Scientist: Which surface of the target, a Hymenobacter lipocalin family protein, does this nanobody cover?

Colleague: Mainly an exposed strand and the hydrophobic patch beside it, reached through CDR3. Every structure and outcome here is computed, and none is measured.

Scientist: These are the sequences, numbered sequentially along each chain.

Target: MNKLFSFAVSLALTGALVSCGDDNNNDPQPTNQTATEKLMAKTWMVTAVTEKEGTKAAVDIFTSEDACFKDNLYKFQASNAFVVDEGKTKCFSASPQTLTGQWSLSNNDQTLSGAVSFTAAPGFVYDVELTGTIEELNQTRLILVDTETVSGVTTVTRTTFTAQ

Starting nanobody: QVQLQESGGGSVQAGGSLRLSCVASGSSIKDYRLDWYRQAPGKQRELVAGISPGGSTKYGDFVKGRFTISRDNAKNTVYLQMDSLKPEDTAVYYCAATLRIGPLFKKKYWGHGTQVTVSS

Here is the predicted structure of the unmutated complex.
């Protein structure tokens, strides 16, 4: 429940392109899509996750995940709506087919955050969270890198989404 | 399926100590991240301390070395040793257990909270 408030509704620096004198009233330049525009244009599915702890090699933590989590669809919609669709299979039969939370960009569109929570029972919550620095964002891929340091140990989680 | 029950709260004078316990039932907590949060009236809930399954610890900035989190997986329990308590530490303290269950997905269990009151 209180995760909804840790969702920083901070300034989405909408990639309102500073018009570089190309205001022709018809089209943006083909190569100058904002991060917001690229995120909103696609439906995303997670296709890989790796985790690197300290100096150890990165480890695949996606292949062993339950299949019902692997068909989930992620959408970044207008008004900062972050939509999680359970896809063809649900891991929790009581959950709704879609969950809606909020997403935002920060740090000059370099950091993406999104979150939604589902309270399954008093004191029991399922959280869907993404956060990270955008390493790659194009028409087919989104790669987020989340870095967390706890007691001097740095863990890097790298999540790959593929456009559907 | 995890139920969390906090204990060890109470009233102490400033400078005193308390030890909070949070016992889990229903499932083993050995693979869970365990956290203590606190919430004073009118304030947002804030992280006090966390401990990973591997034992790595994290503390809120306000702790400044006064609190120590620990876990005993054999007893299915997480502890918060609180020393050098101040009136501003007065809050309800909550235990939480978090487990990654899928890409982007976590399940989280919350305890009911225990009151800590520090008088000047």
């Amino acid at each position: 429940m209180n995760k909804l408030f840790s969702f920083a509704v901070s300034l989405a620096l909408t990639g309102a392109l500073v018009s570089c004198g190309d205001d022709n009233n018809n089209d943006p330049q083909p190569t100058n899509q904002t991060a917001t525009e690229k995120l909103m244009a696609k439906t995303w599915m997670v296709t890989a996750v790796t985790e690197k702890e300290g100096t150890k090699a990165a480890v695949d933590i996606f292949t062993s995940e339950d299949a019902c989590f692997k068909d989930n669809l992620y959408k970044f919609q207008a008004s900062n709506a972050f939509v999680v669709d359970e896809g063809k299979t649900k891991c929790f039969s009581a959950s709704p087919q879609t969950l809606t939370g909020q997403w935002s960009l920060s740090n000059n569109d370099q950091t993406l955050s999104g979150a939604v929570s589902f309270t399954a029972a008093p004191g029991f919550v399922y959280d869907v969270e993404l956060t990270g620095t955008i390493e790659e964002l194009n028409q087919t891929r989104l790669i987020l890198v989340d870095t967390e340091t706890v007691s001097g140990v740095t863990t890097v989680t790298r999540t790959t989404f593929t456009a559907q | 399926q995890v139920q969390l029950q906090e204990s060890g709260g109470g009233s102490v004078q400033a400078g005193g100590s308390l030890r909070l316990s949070c016992v889990a039932s229903g499932s083993s907590i050995k693979d869970y991240r365990l956290d203590w949060y606190r919430q004073a009236p009118g304030k947002q809930r804030e992280l006090v301390a966390g401990i990973s399954p591997g034992g790595s610890t994290k503390y809120g900035d306000f702790v400044k070395g006064r609190f120590t989190i620990s876990r005993d997986n054999a007893k299915n329990t997480v502890y918060l040793q609180m020393d050098s308590l101040k009136p501003e530490d007065t809050a309800v303290y909550y235990c939480a257990a978090t487990l990654r269950i899928g890409p982007l997905f976590k399940k989280k269990y919350w305890g009911h909270g225990t009151q800590v009151t520090v008088s000047s």

Evaluate S56L+F105V+K106N: better binder, worse, or equivalent?

Colleague: Predicted about equivalent, so the baseline, our best design so far, stays. In CDR2, Leu56 trades target Val150 for Val153. In CDR3, Val105 keeps target Phe69 but loses Asn72 and Val128. Asn106 drops the salt bridge to target Glu129 while keeping its backbone hydrogen bond to Asp127, so that bridge seems dispensable.

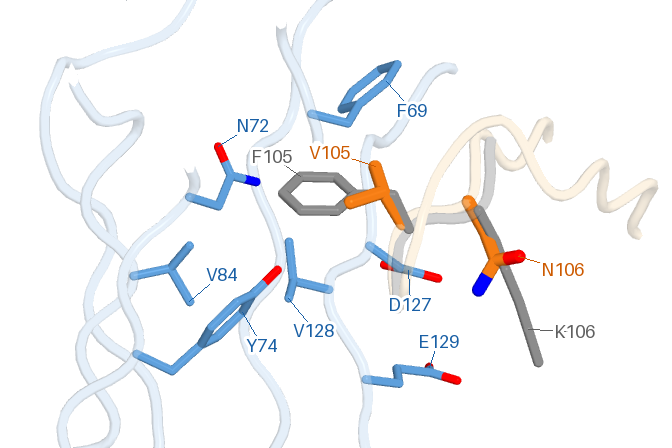
F105V+K106N near target Phe69, Asp127 and Glu129, with old side chains gray, new ones orange and target residues blue. The close-ups each come from a single predicted structure, whose polar contacts are dashed; some don't hold up in repeat predictions, and the text doesn't count them.

Scientist: Would T57I+G102L+F105I hurt the grip?

Colleague: Yes, predicted binding is far weaker, and no reliable placement emerges. The backbones of binder Thr57 and Gly102 originally bond to target Ser151 and Glu65, respectively. Leucine may crowd that CDR3 position, but no swap is isolated.

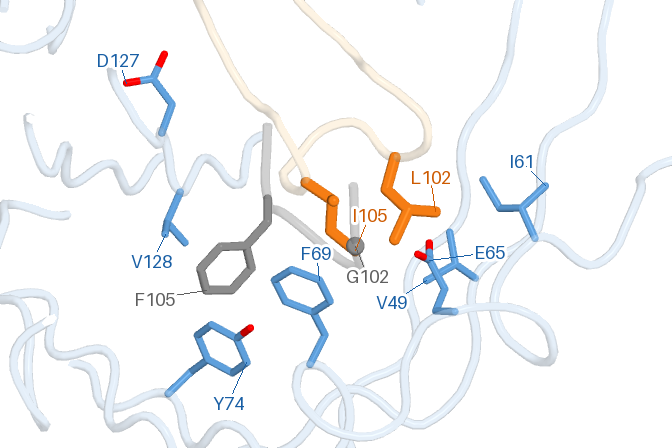
G102L+F105I laid onto the earlier pose, near target Glu65, Phe69 and Val128.

Scientist: Rate G102N: helps, hurts, or neutral?

Colleague: It hurts badly in the prediction. Asn102 still bonds to target Glu65, but the binder shifts. Its Arg100 loses the Glu65 salt bridge, and its Pro103 leaves target Val46 and Glu65 for Val49. Glycine's small size or backbone freedom probably lets this loop seat.

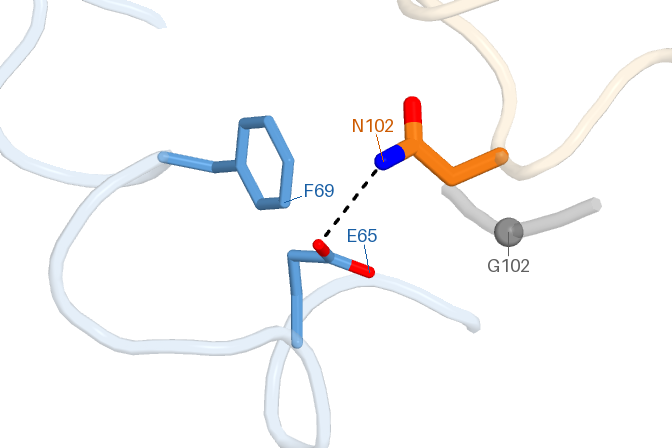
G102N near target Glu65 and Phe69, with the old binder laid onto the new pose.

Scientist: Does R100A weaken binding?

Colleague: Yes, sharply, by prediction, leaving the pose uncertain. CDR3's Arg100 lies against target Ile61 and pairs with Glu65. Alanine has neither the reach nor the charge, which likely costs an anchor.

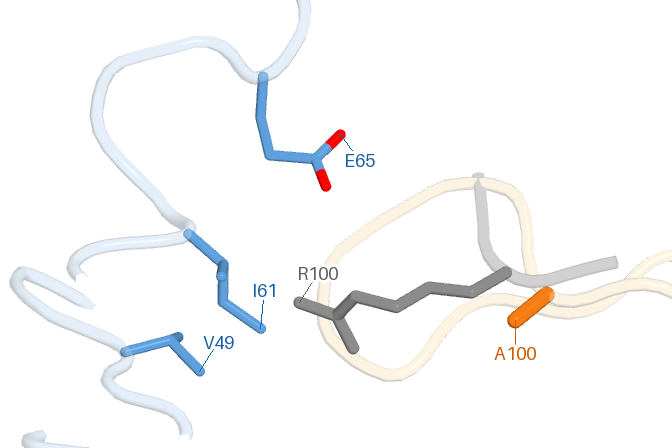
R100A near target Ile61 and Glu65.

Scientist: Is G102S+K108E predicted to be the better binder?

Colleague: No, far worse, with no trustworthy pose. It replaces the glycine again and reverses the charge of CDR3's Lys108, which pairs with target Asp127. Either could be responsible.

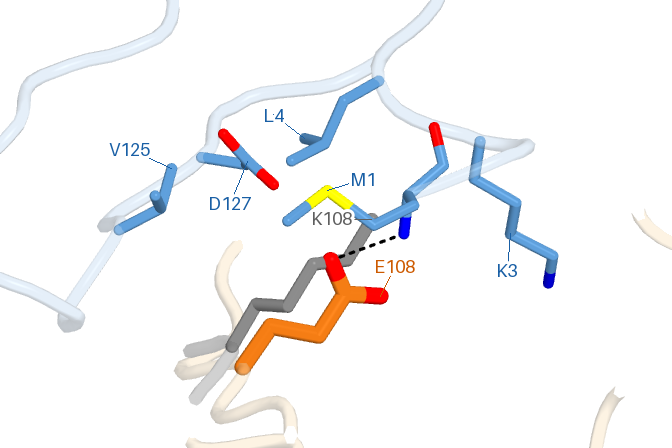
K108E near target Val125 and Asp127.

Scientist: Does S52T+F105D+K106Y undermine what the baseline does well?

Colleague: No, it builds on it in the prediction and becomes the baseline. CDR2's position 52, previously without a steady partner, meets target Phe5. Asp105 keeps target Phe69 and gives up Asn72 and Val128 for a hydrogen bond to Tyr126. Tyr106 replaces the salt bridge with packing against target Glu129 and Leu4. Binder Arg33 and Lys58 also reach the target's N-terminal segment. That wider footprint may explain the gain, though no single swap earns the credit.

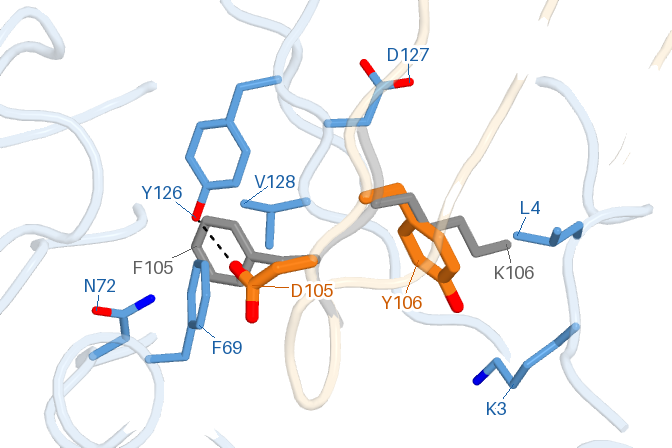
F105D+K106Y near target Leu4, Phe69 and Tyr126.

Scientist: Evaluate K108E alone: better, worse, or equivalent?

Colleague: Predicted better, and it is carried forward. In this baseline, Lys108 already lacks its salt bridge. Glu108 keeps the backbone bond to target Val125 but sits against the like-charged Asp127, while binder Arg33 and Tyr106 lose packing with target Leu4. The contacts don't explain the gain.

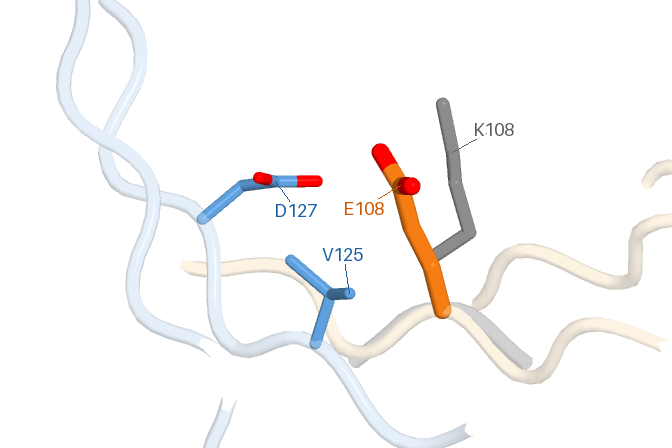
K108E beside target Val125 and Asp127.

Scientist: Would S56R+R100P+I101V hurt the grip?

Colleague: Yes, the modelled loss is large, and the placement is unresolved. The swaps alter binder Ser56 beside target Val150 and Ser151, and Ile101 against Phe69 and Phe92. Proline also restricts the loop and removes arginine's bridge to target Glu65, a plausible cause given R100A.

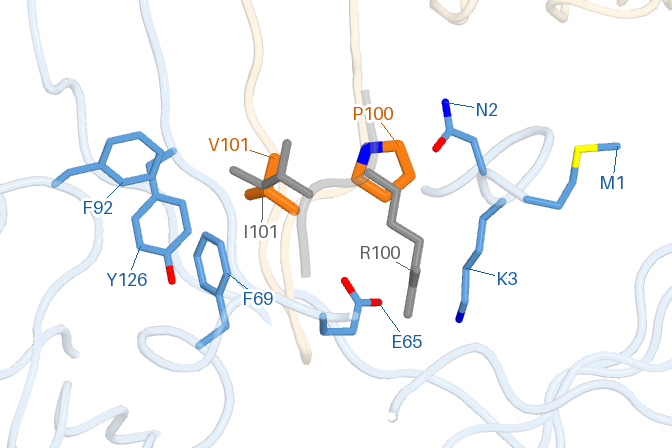
R100P+I101V laid onto the earlier pose, near target Glu65, Phe69 and Phe92.

Scientist: Rate I101L+K107T: helps, hurts, or neutral?

Colleague: It is predicted to hurt greatly. Yet Leu101 keeps target Phe69 and Phe92, and Thr107, further along CDR3, keeps Phe124 and adds Phe92. The contacts leave this loss unexplained.

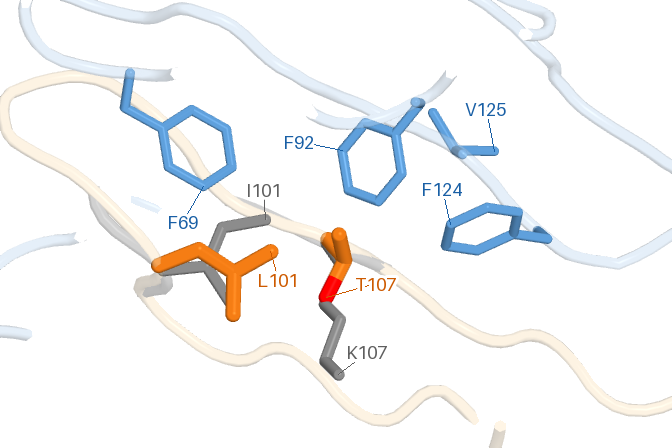
I101L+K107T among target Phe69, Phe92 and Phe124.

Scientist: Does G102S by itself weaken binding?

Colleague: Yes, the computed drop is steep, with no dependable pose. Binder Gly102 only grazes target Glu65 and Phe69 here, yet even serine is costly. That points to loop shape or tight space, and suggests serine also caused the trouble in G102S+K108E.

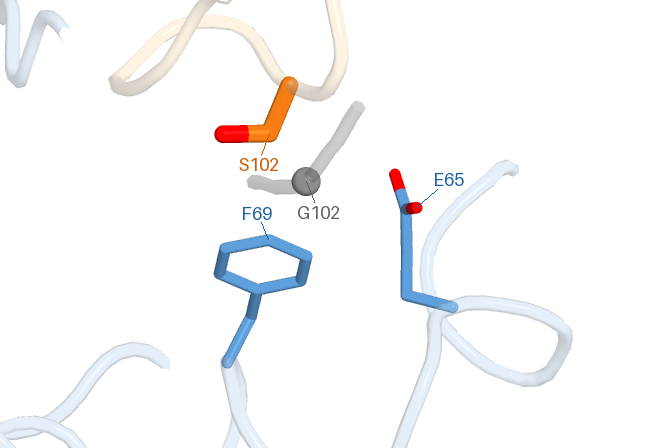
G102S laid onto the earlier pose, near target Glu65 and Phe69.

Scientist: Is Y106W+K107I predicted to be the better binder?

Colleague: Yes, and it becomes the baseline. Trp106 keeps tyrosine's contacts with target Lys3, Asp127 and Glu129. Ile107 touches target Phe92 as well as Phe124, and a hydrophobic side chain plausibly suits those rings. Binder Glu108 gains a salt bridge to target Lys3, and binder Arg33 packs against Leu4 again. The two swaps' shares can't be separated.

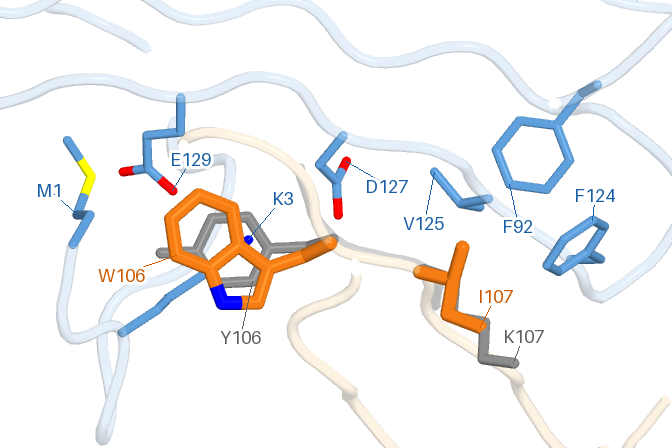
Y106W+K107I near target Lys3, Phe92, Phe124 and Glu129.

Scientist: Does L104F undermine the baseline?

Colleague: Yes, severely, in the model. CDR3's Leu104 nestles among target Val46, Tyr74, Leu130 and Phe161, with a backbone bond to Glu129. Phenylalanine loses all of that and touches Thr159 as the binder shifts. The pocket apparently fits leucine better than a rigid ring.

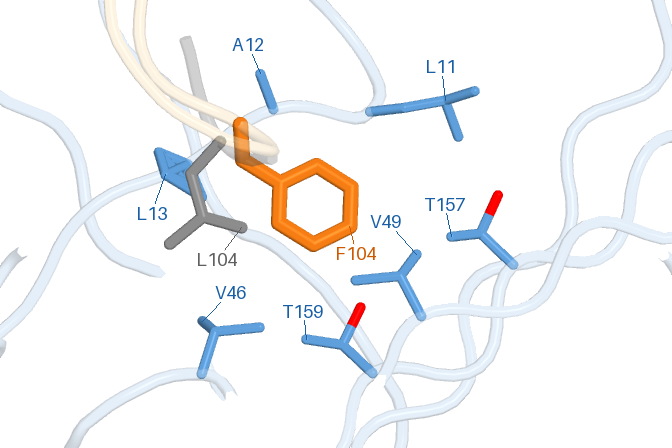
L104F near target Val46, Val49 and Thr159.

Scientist: Evaluate K58G+G102V+L104S: better, worse, or equivalent?

Colleague: Predicted far worse, with no credible placement. The mutant removes the lysine resting on target Phe5, replaces the sensitive glycine, and offers the hydrophobic pocket a small polar serine. Any of these could contribute.

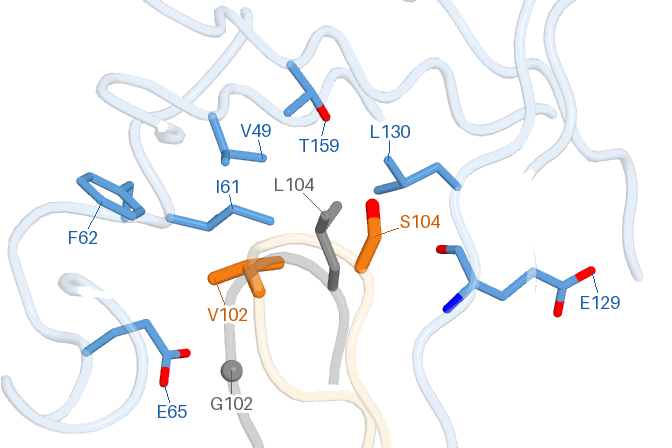
G102V+L104S near target Phe62, Glu65 and Leu130.

Scientist: Would T52D hurt the grip?

Colleague: No, predicted binding holds about steady, and the baseline keeps threonine. Asp52 leaves target Phe5 and just brushes Val150, while binder Arg33 loses its hydrogen bonds to the backbone of target Lys3 and Leu4. Those contacts seem expendable here.

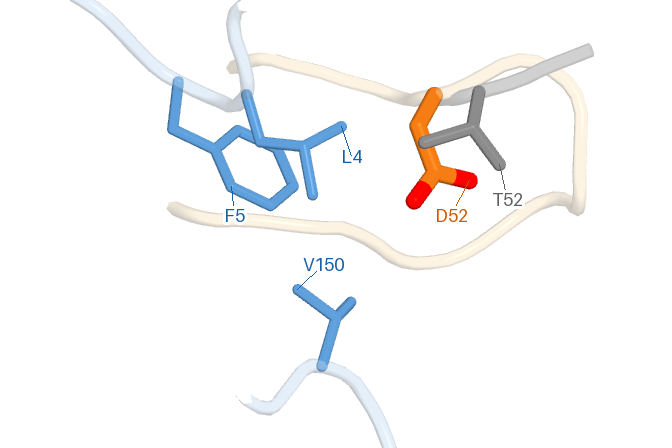
T52D near target Leu4, Phe5 and Val150.

Scientist: Rate R33Y+D35E+I51S: helps, hurts, or neutral?

Colleague: It hurts heavily, as modelled. CDR1's Arg33 lies along target Lys3, Leu4, Phe5 and Phe7, whereas Tyr33 finds no steady partner. Nearby Glu35 reaches target Leu4, and CDR2's Ser51 loses a faint contact with Phe5. The binder shifts, separating its Ile101 from target Phe92 and its Trp106 from Glu129. These swaps may together help position CDR3 less well.

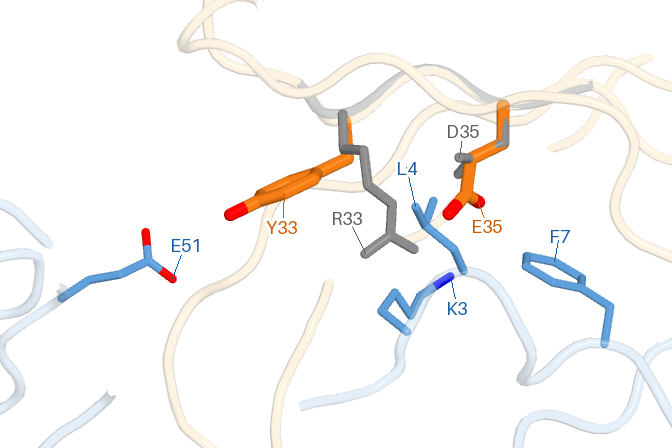
R33Y+D35E near target Lys3, Leu4 and Phe7, with the old binder laid onto the new pose.

Scientist: Does L104Y+W106Y+E108K weaken binding?

Colleague: Yes, it is predicted weaker. Tyr104 keeps target Glu129, Leu130 and Phe161 and bonds to Thr159, but, like phenylalanine, loses Val46 and Tyr74. Tyr106 and Lys108 both lose target Lys3. Poorer pocket filling may contribute, though two swaps from improved mutants are also undone.

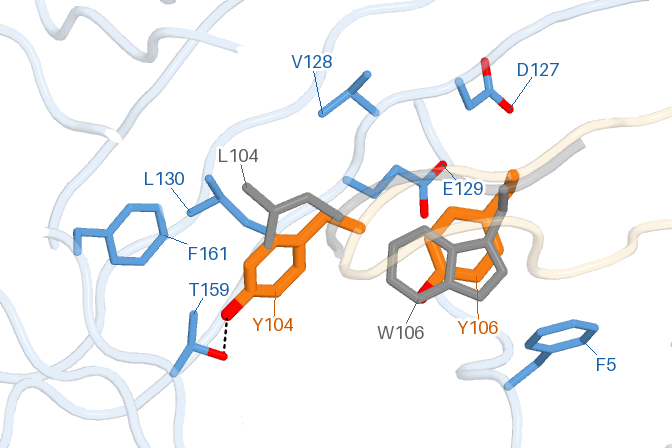
L104Y+W106Y near target Glu129, Leu130, Thr159 and Phe161.

Scientist: Is S56R+L104R predicted to be the better binder?

Colleague: No, far worse, and its pose is unsettled. Binder Ser56 makes only glancing contacts, while Arg104 would bring a charge to the hydrophobic pocket. That is the likelier problem, though neither swap is isolated.

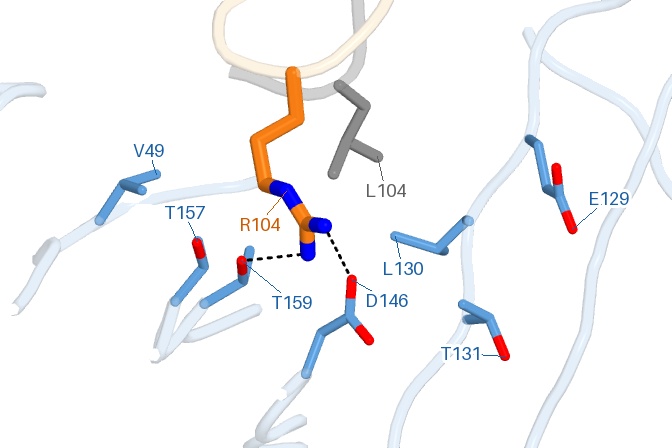
L104R near target Glu129, Leu130 and Thr159.

Scientist: Does I101V undermine the baseline?

Colleague: No, it keeps pace in the prediction, and the baseline stays. The shorter Val101 holds target Phe69 but loses Phe92, and binder Glu108 loses its bridge to target Lys3. Neither lost contact appears essential.

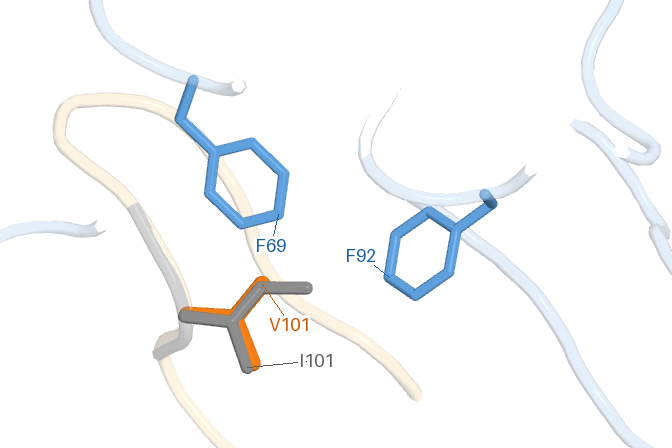
I101V beside target Phe69 and Phe92.

Scientist: Which design comes out best overall?

Colleague: The one carrying S52T+F105D+K106W+K107I+K108E. It is predicted to bind far better than the start, with a confidently modelled interface.

Final nanobody: QVQLQESGGGSVQAGGSLRLSCVASGSSIKDYRLDWYRQAPGKQRELVAGITPGGSTKYGDFVKGRFTISRDNAKNTVYLQMDSLKPEDTAVYYCAATLRIGPLDWIEYWGHGTQVTVSS

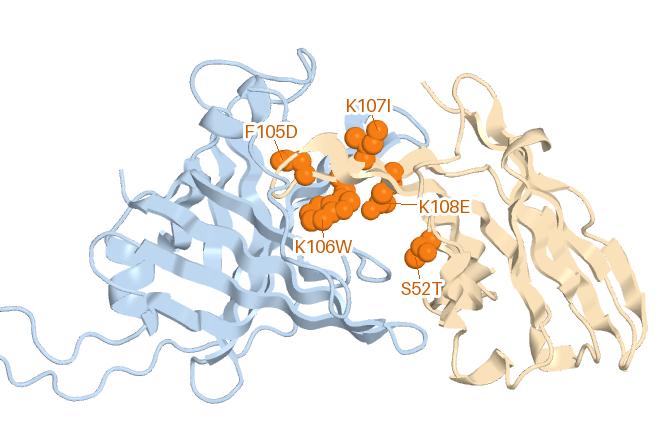
The final complex, with the target pale blue, the binder pale orange and side chains that differ from the start as orange spheres.

Scientist: So what does this target want from a binder?

Colleague: The predictions favor a CDR3 with Arg100 against target Ile61 and Glu65, glycine at 102, and Leu104 in the pocket of target Val46, Tyr74, Leu130 and Phe161. Binder Pro103 sits between them, though it is never varied. Isoleucine or valine serves at 101, against target Phe69. Backbone bonds from binder positions 104, 106, 108 and 110 run along the target stretch from Glu129 to Gly123.

Around that core, they favor glutamate at 108 and, as parts of combined swaps, Asp105 bonding to target Tyr126, an aromatic at 106 and isoleucine at 107. Binder Arg33 covers the target's N-terminal segment, while position 52 accepts threonine or aspartate. They argue against adding a side chain at 102, removing Arg100, or putting rings at 104, and probably against polar or charged residues there too.